Substitutions in a nanobody directed at a MarR family regulator

The target is a MarR family winged helix-turn-helix transcriptional regulator from Marinobacter: MSLSQNASGLIKLANFQAKLLKKQDQWLAGHGISFKEFTIMLHLRQSPTRNMRRVDLAEAVGLSASGITRLLNPMQKIGLVDKEESARDARVSLVRLTEAGEALLADAEHSFNERTEAFMGLLTEGQRAALNELSATRI

The starting nanobody, numbered sequentially along its chain, is: EVQLVESGGGLVQPGGSLRLSCVGSGRHFRYYPVGWYRQAPGQEPEFLARIKSSGSTKYADSVKGRFTISRDLAKSTVYLQMDYLKPEDTAVYYCNADRGIIAGDAWGQGTQVTVSS

Modelled complex:
């Protein structure tokens, strides 16, 4: 009894993703943040109000409530993000970037863009198209 | 944790110049906005100048034109060049790194500047 071709394919995809995440962490290591922290910062900057509820941020980056807290706490300690209370409801915990967080994100984004172009340049046009098509698929 | 160390203070004659240095530790110091403040005995601290990581600066009106803030990212150092010093500039000078509300400001121990004949 052996794995089906489709099951083997999904395992290979998972391995590819794990390796890519490792590279993305390496690309960002010089800035002192992980890839997951980088995505948190991107979501905060893209928010129309430049802040997000902790629970919404967790959902956006695919983490549990405890998972987002474990990432945000060290970021707050070094002054990359702040908490603020909602004017409408003091029980709501809002997160936003500090000025230091904005500055770090700008540097990190520049580096990430450069490394991404180099990495994507190693792929064929067909591979890039397939990757873009897959990333747009809802699951 | 960031730590700040000021240096370059001392005694100077009216009309003289001094350059203060603020050396910051930690890999994230380069991203913090850094400011200079001064405090004479019995007075509230007075904001003097601030520099962002971008190089953008802001000055208090009382020192505009006489003081210049600058930053050397490679040396993790922020400078305050003080020209045309007056006796009323006598104070302890502090640098400050802005780490946001939760982490709070980091302050140095201060360096004394005395302007006297």
């Amino acid at each position: 009894m052996s794995l089906s071709q489709n099951a083997s394919g999904l395992i290979k995809l998972a391995n590819f993703q794990a390796k890519l995440l490792k590279k993305q962490d390496q690309w960002l290591a010089g800035h002192g943040i992980s890839f997951k922290e980088f995505t948190i910062m991107l979501h905060l900057r893209q928010s129309p109000t430049r802040n997000m509820r902790r629970v919404d941020l967790a959902e956006a980056v695919g983490l549990s409530a405890s998972g987002i807290t474990r990432l945000l706490n060290p970021m707050q300690k070094i002054g990359l993000v702040d908490k603020e209370e909602s004017a409408r409801d003091a029980r709501v915990s809002l997160v936003r970037l500090t000025e230091a967080g904005e500055a770090l994100l700008a540097d990190a984004e520049h580096s990430f863009n450069e490394r991404t172009e180099a990495f994507m340049g190693l792929l064929t046009e067909g591979q890039r198209a397939a990757l873009n098509e897959l990333s747009a698929t809802r699951i | 944790e960031v730590q700040l160390v000021e240096s370059g203070g001392g005694l100077v004659q009216p009309g003289g110049s001094l350059r203060l240095s603020c050396v910051g530790s930690g890999r994230h110091f380069r991203y913090y906005p850094v400011g200079w403040y001064r405090q004479a005995p019995g007075q509230e601290p007075e904001f003097l100048a601030r520099i962002k990581s971008s190089g953008s600066t802001k000055y208090a009106d009382s020192v505009k034109g006489r003081f210049t803030i600058s930053r050397d990212l490679a040396k993790s150092t922020v400078y305050l060049q003080m020209d045309y010093l007056k006796p009323e500039d006598t104070a302890v000078y502090y640098c400050n790194a802005d780490r946001g509300i939760i982490a709070g400001d980091a302050w140095g121990q201060g360096t004394q500047v005395t302007v006297s004949s």

All structures and binding effects described here come from computation, not measurement.

The first variant combines Pro33→Ile in CDR1 with Lys52→Asn in CDR2. Both original residues meet the target's Glu99, the proline by packing and the lysine through a salt bridge. With the starting design as the point of comparison, the predicted outcome is a large loss. No reliable bound pose emerges. Asparagine cannot pair charges with the glutamate, and removing proline may loosen the loop, but the two effects cannot be separated.

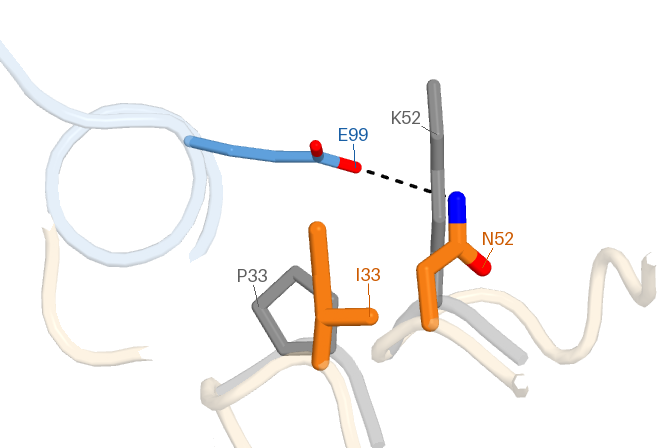
Pro33→Ile and Lys52→Asn beside the target's Glu99, with old side chains in gray, new ones in orange and target residues in blue. The close-ups each come from a single predicted structure, whose polar contacts are dashed; a bond that most other predictions lack is treated as absent in the text.

Arg99→Ser alters a CDR3 residue that only grazes the target's Gly79 and Thr98. This variant's modelled binding is far weaker than that of the running best, still the starting design. Its placement is uncertain, and such sparse contacts do not explain the loss. The arginine may support the loop's shape or supply useful positive charge.

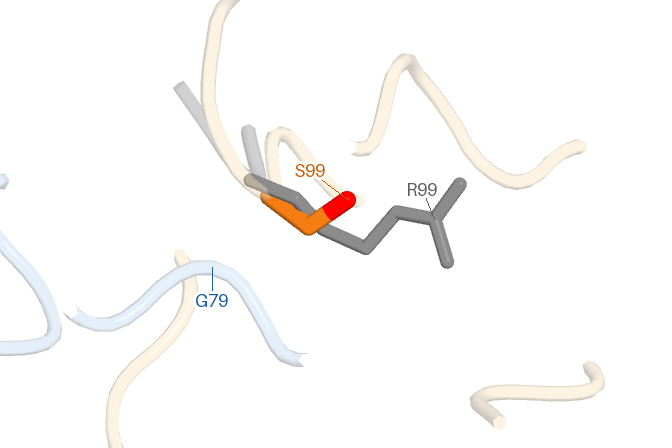
Arg99→Ser near the target's Gly79.

Arg30→Phe, in CDR1, replaces a residue in faint contact with the target's Asp107. The variant is predicted to bind much less strongly than the running best. It finds no dependable pose. Arginine may attract the aspartate even from a distance, which a neutral ring cannot do.

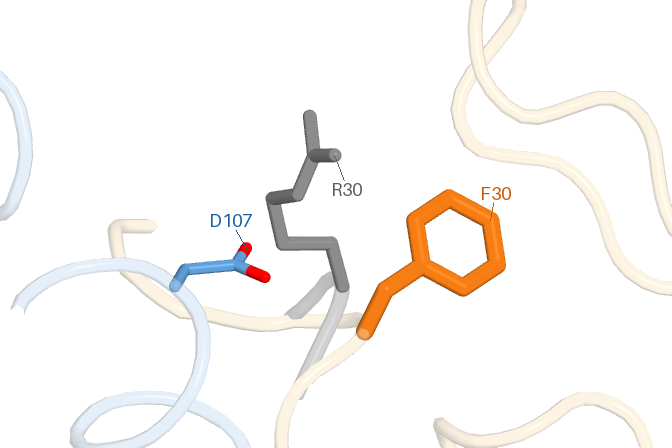
Arg30→Phe laid onto the earlier design's pose, with the target's Asp107.

Tyr31→His comes together with Ala103→Phe. The binder's Tyr31 lies against Ala100, Ala103, Leu104 and Asp107 of a target helix and hydrogen-bonds to the aspartate. The binder's own Ala103, in CDR3, brushes the target's Gln76, Lys77 and Gly79. All told, the variant is expected to bind far more weakly. No convincing complex forms in the model. Histidine may be too short and polar to replace tyrosine, or phenylalanine too bulky for the alanine's place.

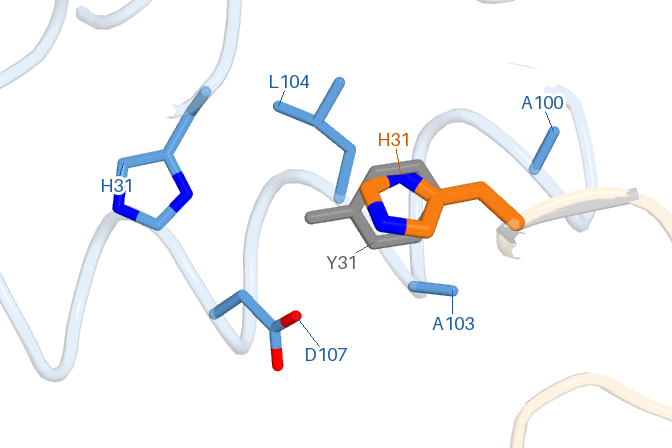
Tyr31→His laid onto the earlier design's pose, with the target's His31, Ala100, Ala103, Leu104 and Asp107.

Arg30→Ile and Ala103→Val revisit the binder's light contacts with the target's Asp107 and with its Gln76, Lys77 and Gly79, respectively. Against the running best, the computed outcome is a heavy loss. The pose is unresolved. Losing the charge at position 30 could account for this, as with phenylalanine, so the valine's contribution is unknown.

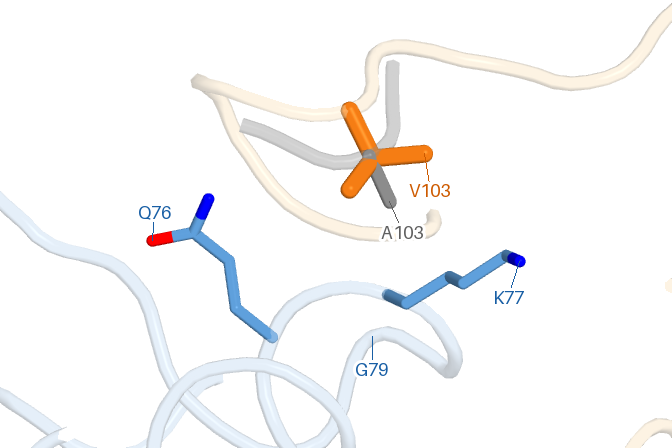
Ala103→Val beside the target's Gln76, Lys77 and Gly79.

Tyr31→Phe and Tyr32→Leu change neighboring CDR1 tyrosines. The first bonds to the target's Asp107, while the second rests on the target's Ala100 and hydrogen-bonds to the backbone of its Ile78. Predicted binding is much weaker than that of the running best. The model cannot place this variant with confidence. Both hydroxyl groups are gone, suggesting that hydrophobic contact alone is insufficient at one or both positions.

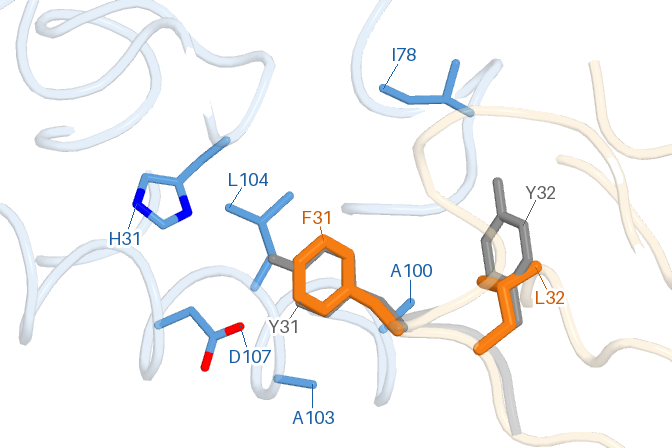
Tyr31→Phe and Tyr32→Leu laid onto the earlier design's pose, with target residues including Ile78, Ala100 and Asp107.

Tyr32→Trp is paired with Gly100→Ser in CDR3. The tyrosine links the target's Ile78 and Ala100, whereas the glycine hardly reaches its Asp82 and Thr98. The variant is modelled to bind far less strongly than the running best. No trustworthy pose results. Tryptophan may not reproduce the tyrosine's hydrogen-bond geometry, and serine may restrict a backbone that needs glycine's freedom.

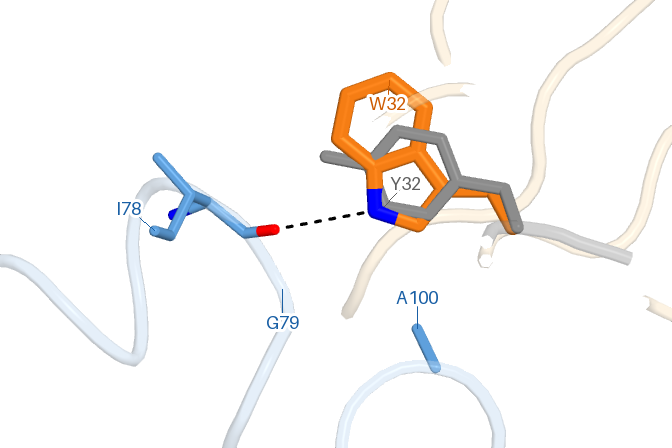
Tyr32→Trp with the target's Ile78, Gly79 and Ala100.

His28→Phe changes a CDR1 residue that sits against the target's Ile78. Overall, the variant is predicted to bind more strongly, and it becomes the running best. Phenylalanine keeps the Ile78 contact and also reaches the target's Gly32 and Leu104. A larger, nonpolar ring probably suits this hydrophobic patch better than a polar imidazole does.

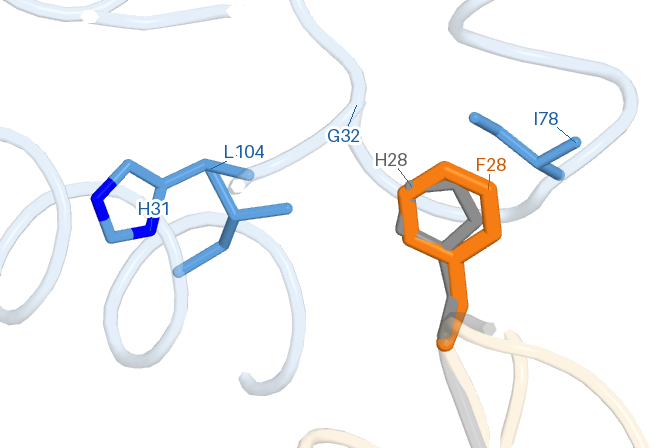
His28→Phe among the target's His31, Gly32, Ile78 and Leu104.

Ile101→Tyr and Ala103→Gly both fall in CDR3. The isoleucine's backbone hydrogen-bonds to the target's Asp82, and the alanine lies lightly against the target's Gln76, Lys77 and Gly79. Relative to the running best, the predicted outcome is a loss. Tyr101 spreads over the target's Gln76, Lys77, Gly79 and Asp82 and bonds to the Lys77 backbone, but its backbone bond to Asp82 is absent. The new glycine makes no lasting contact. Elsewhere, the binder's Arg27 and Lys52 gain packing on the target's Gly32 and Glu99, respectively, while Arg27 loses its hydrogen bond to the target's Ala29 backbone. The added packing apparently fails to repay the lost bonds.

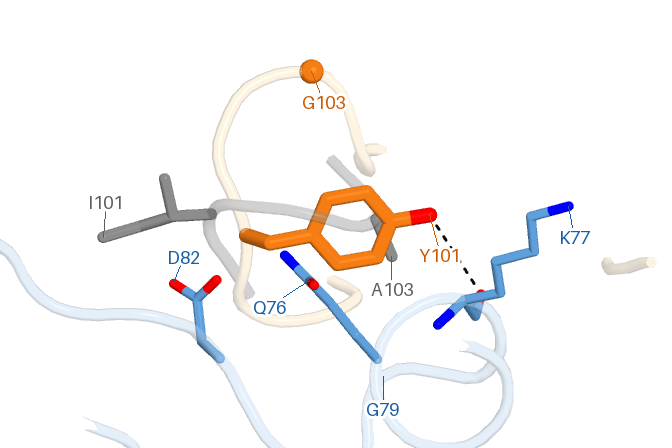
Ile101→Tyr and Ala103→Gly with the target's Gln76, Lys77, Gly79 and Asp82.

Ile101→Tyr is next combined with Ile102→Thr. Both isoleucines bond to the target's Asp82 through their backbones, and Ile102 also packs against it. Computed binding is stronger than that of the running best, and both substitutions are carried forward. The two backbone bonds survive. Thr102 adds a further hydrogen bond to Asp82, another to the target's Lys83 backbone, and packing on its Gln76, while the binder's Phe28 now touches the target's Leu80. A small hydroxyl-bearing side chain seems well matched to this polar strand, although threonine is not tested alone.

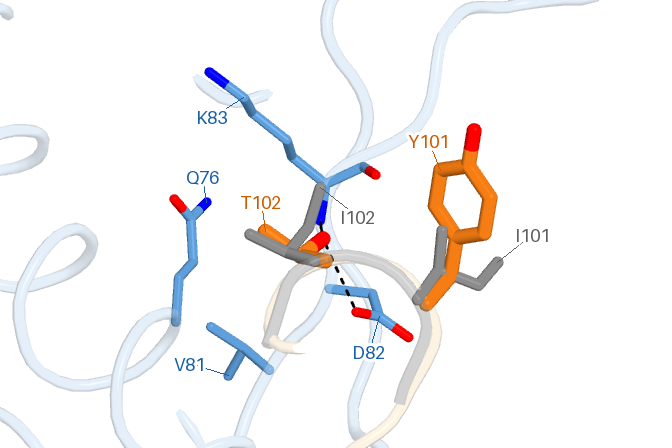
Ile101→Tyr and Ile102→Thr with the target's Gln76, Val81, Asp82 and Lys83.

Gly100→Arg and Thr102→Tyr replace the glycine that skirts the target's Asp82 and Thr98 and the threonine bonded to its Asp82 and Lys83. The variant is expected to bind much less strongly than the running best. Its position on the target is ill defined. Either large side chain could crowd the loop away from the strand, and tyrosine's hydroxyl lies much farther from the backbone than threonine's.

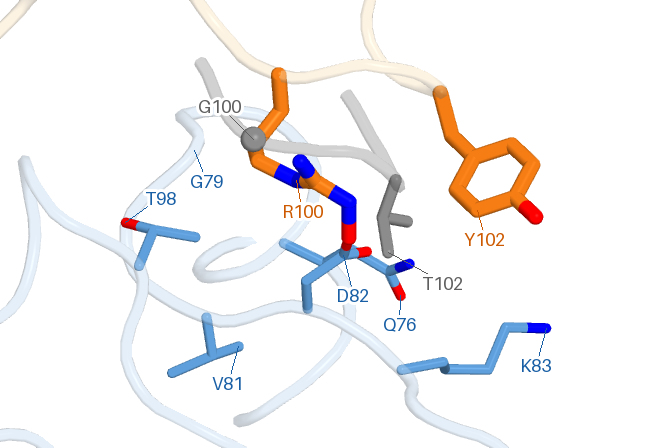
Gly100→Arg and Thr102→Tyr with target residues including Gln76, Asp82, Lys83 and Thr98.

Tyr31→Leu accompanies Lys52→Arg. The tyrosine still covers the target helix from Ala100 to Asp107, while in the running best the lysine makes only marginal contact with the target's Glu99. On balance, predicted binding is far weaker. There is no credible pose. Since arginine preserves the charge, the likelier cause is leucine, which has neither the tyrosine's ring nor its hydroxyl.

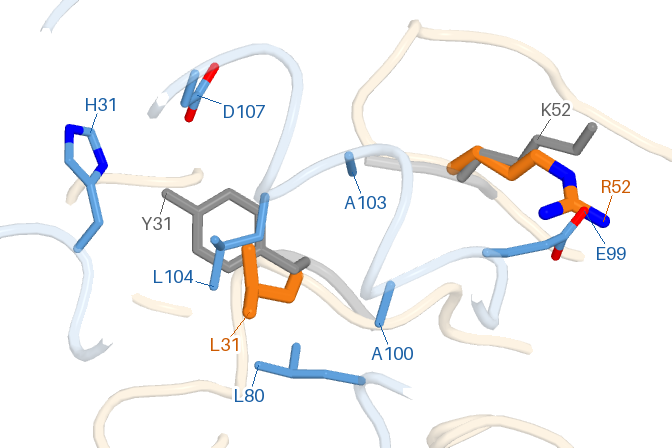
Tyr31→Leu and Lys52→Arg laid onto the earlier design's pose, with target residues including Glu99, Ala100, Leu104 and Asp107.

Phe28→Gly removes the ring that contacts the target's Gly32, Ile78, Leu80 and Leu104. Compared with the running best, the modelled outcome is a large loss. Glycine holds no stable contact, and the binder's Arg27 and Thr102 lose their bonds to the backbones of the target's Ala29 and Lys83. A new salt bridge from the binder's Arg30 to the target's Asp107 does not compensate. The ring appears to anchor the binder and so steady contacts well beyond its own.

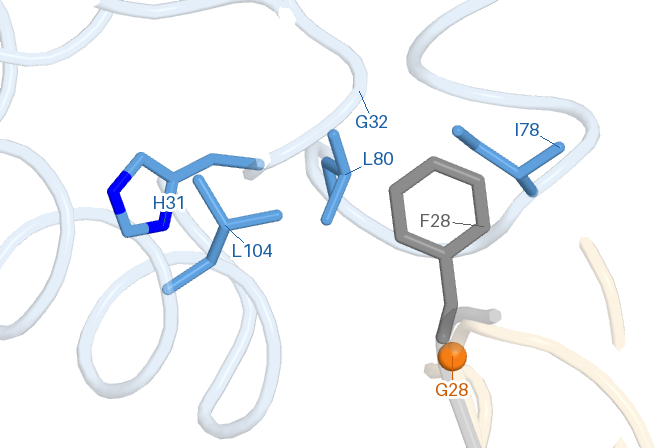
Phe28→Gly with the target's His31, Gly32, Ile78, Leu80 and Leu104.

Lys52→Arg is now joined by Tyr101→Lys. The original lysine scarcely meets the target's Glu99, and the tyrosine bonds to the target's Asp82 through its backbone. Predicted binding is stronger than that of the running best, and both substitutions are kept. Arg52 packs against Glu99 and forms a salt bridge with it, while Lys101 retains the backbone bond. Arginine's reach and broad charged group offer a plausible explanation, though the lysine's charge near Asp82 may also help. The result strengthens the suspicion that leucine was responsible when Lys52→Arg came with Tyr31→Leu.

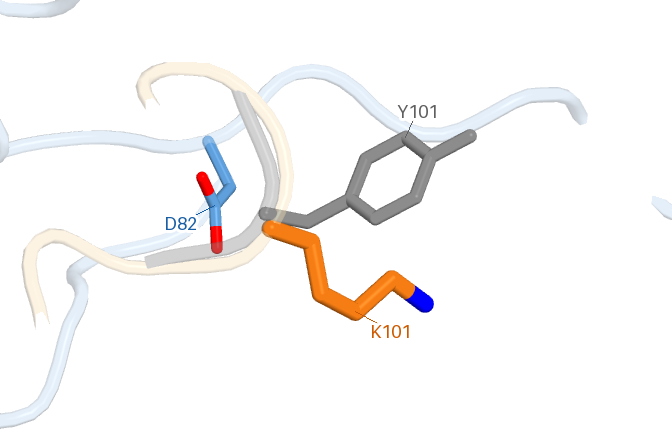
Tyr101→Lys beside the target's Asp82.

Arg27→Tyr in CDR1 is combined with Lys101→His. The arginine bonds to the target's Ala29 backbone and leans on its Gly32, and the lysine's backbone bonds to the target's Asp82. The variant is computed to bind far less strongly than the running best. The binder shifts on the target, leaving Tyr27 without a persistent contact and His101 against the target's Ile78. Losing hydrogen bonds in both loops may underlie the change, but neither substitution is isolated.

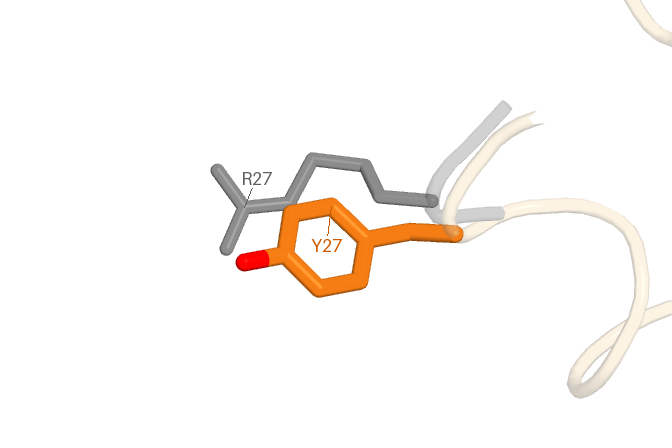
Arg27→Tyr, with the earlier binder laid onto the variant's pose and no target residues drawn.

The best design overall carries His28→Phe, Lys52→Arg, Ile101→Lys and Ile102→Thr. It is predicted to bind far better than the starting nanobody, with a confidently modelled interface. Its sequence is: EVQLVESGGGLVQPGGSLRLSCVGSGRFFRYYPVGWYRQAPGQEPEFLARIRSSGSTKYADSVKGRFTISRDLAKSTVYLQMDYLKPEDTAVYYCNADRGKTAGDAWGQGTQVTVSS

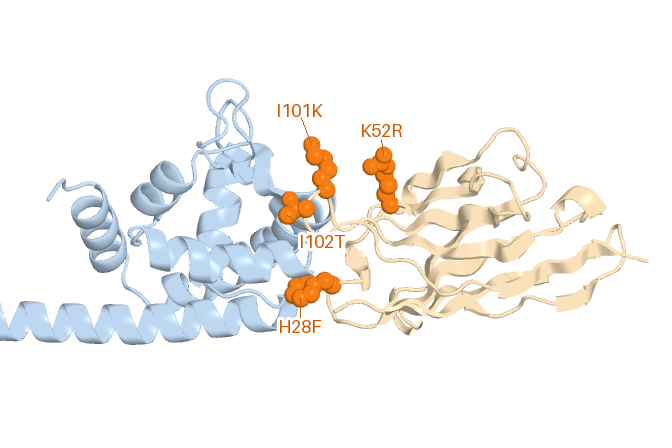
The final complex, with the target in pale blue, the binder in pale orange and the side chains that differ from the start as orange spheres.

For this target, the predictions favor a hydrophobic anchor surrounded by well-placed polar contacts. In CDR1, that means phenylalanine at position 28 against the target's Ile78, Leu80 and Leu104, with tyrosines at 31 and 32 that both pack and hydrogen-bond, to the target's Asp107 and Ile78 backbone, respectively. The binder's Arg27 holds the target's Ala29 backbone. The target's Glu99 is best met by positive charge, from arginines at binder positions 50 and 52, with the binder's Pro33 packed alongside. In CDR3, the favored arrangement keeps the backbones of 101 and 102 bonded to the target's Asp82. Isoleucine, tyrosine and lysine can each allow this at 101, while small, polar threonine adds bonds at 102.

The predictions argue against stripping the ring from binder position 28 and against replacing Arg30 or Arg99 with the neutral residues tried, however slight their contacts look. Replacing the binder's Tyr31, Tyr32, Gly100 or Ala103, or putting a bulky ring at 102, also appears unfavorable, although that evidence comes only from paired substitutions.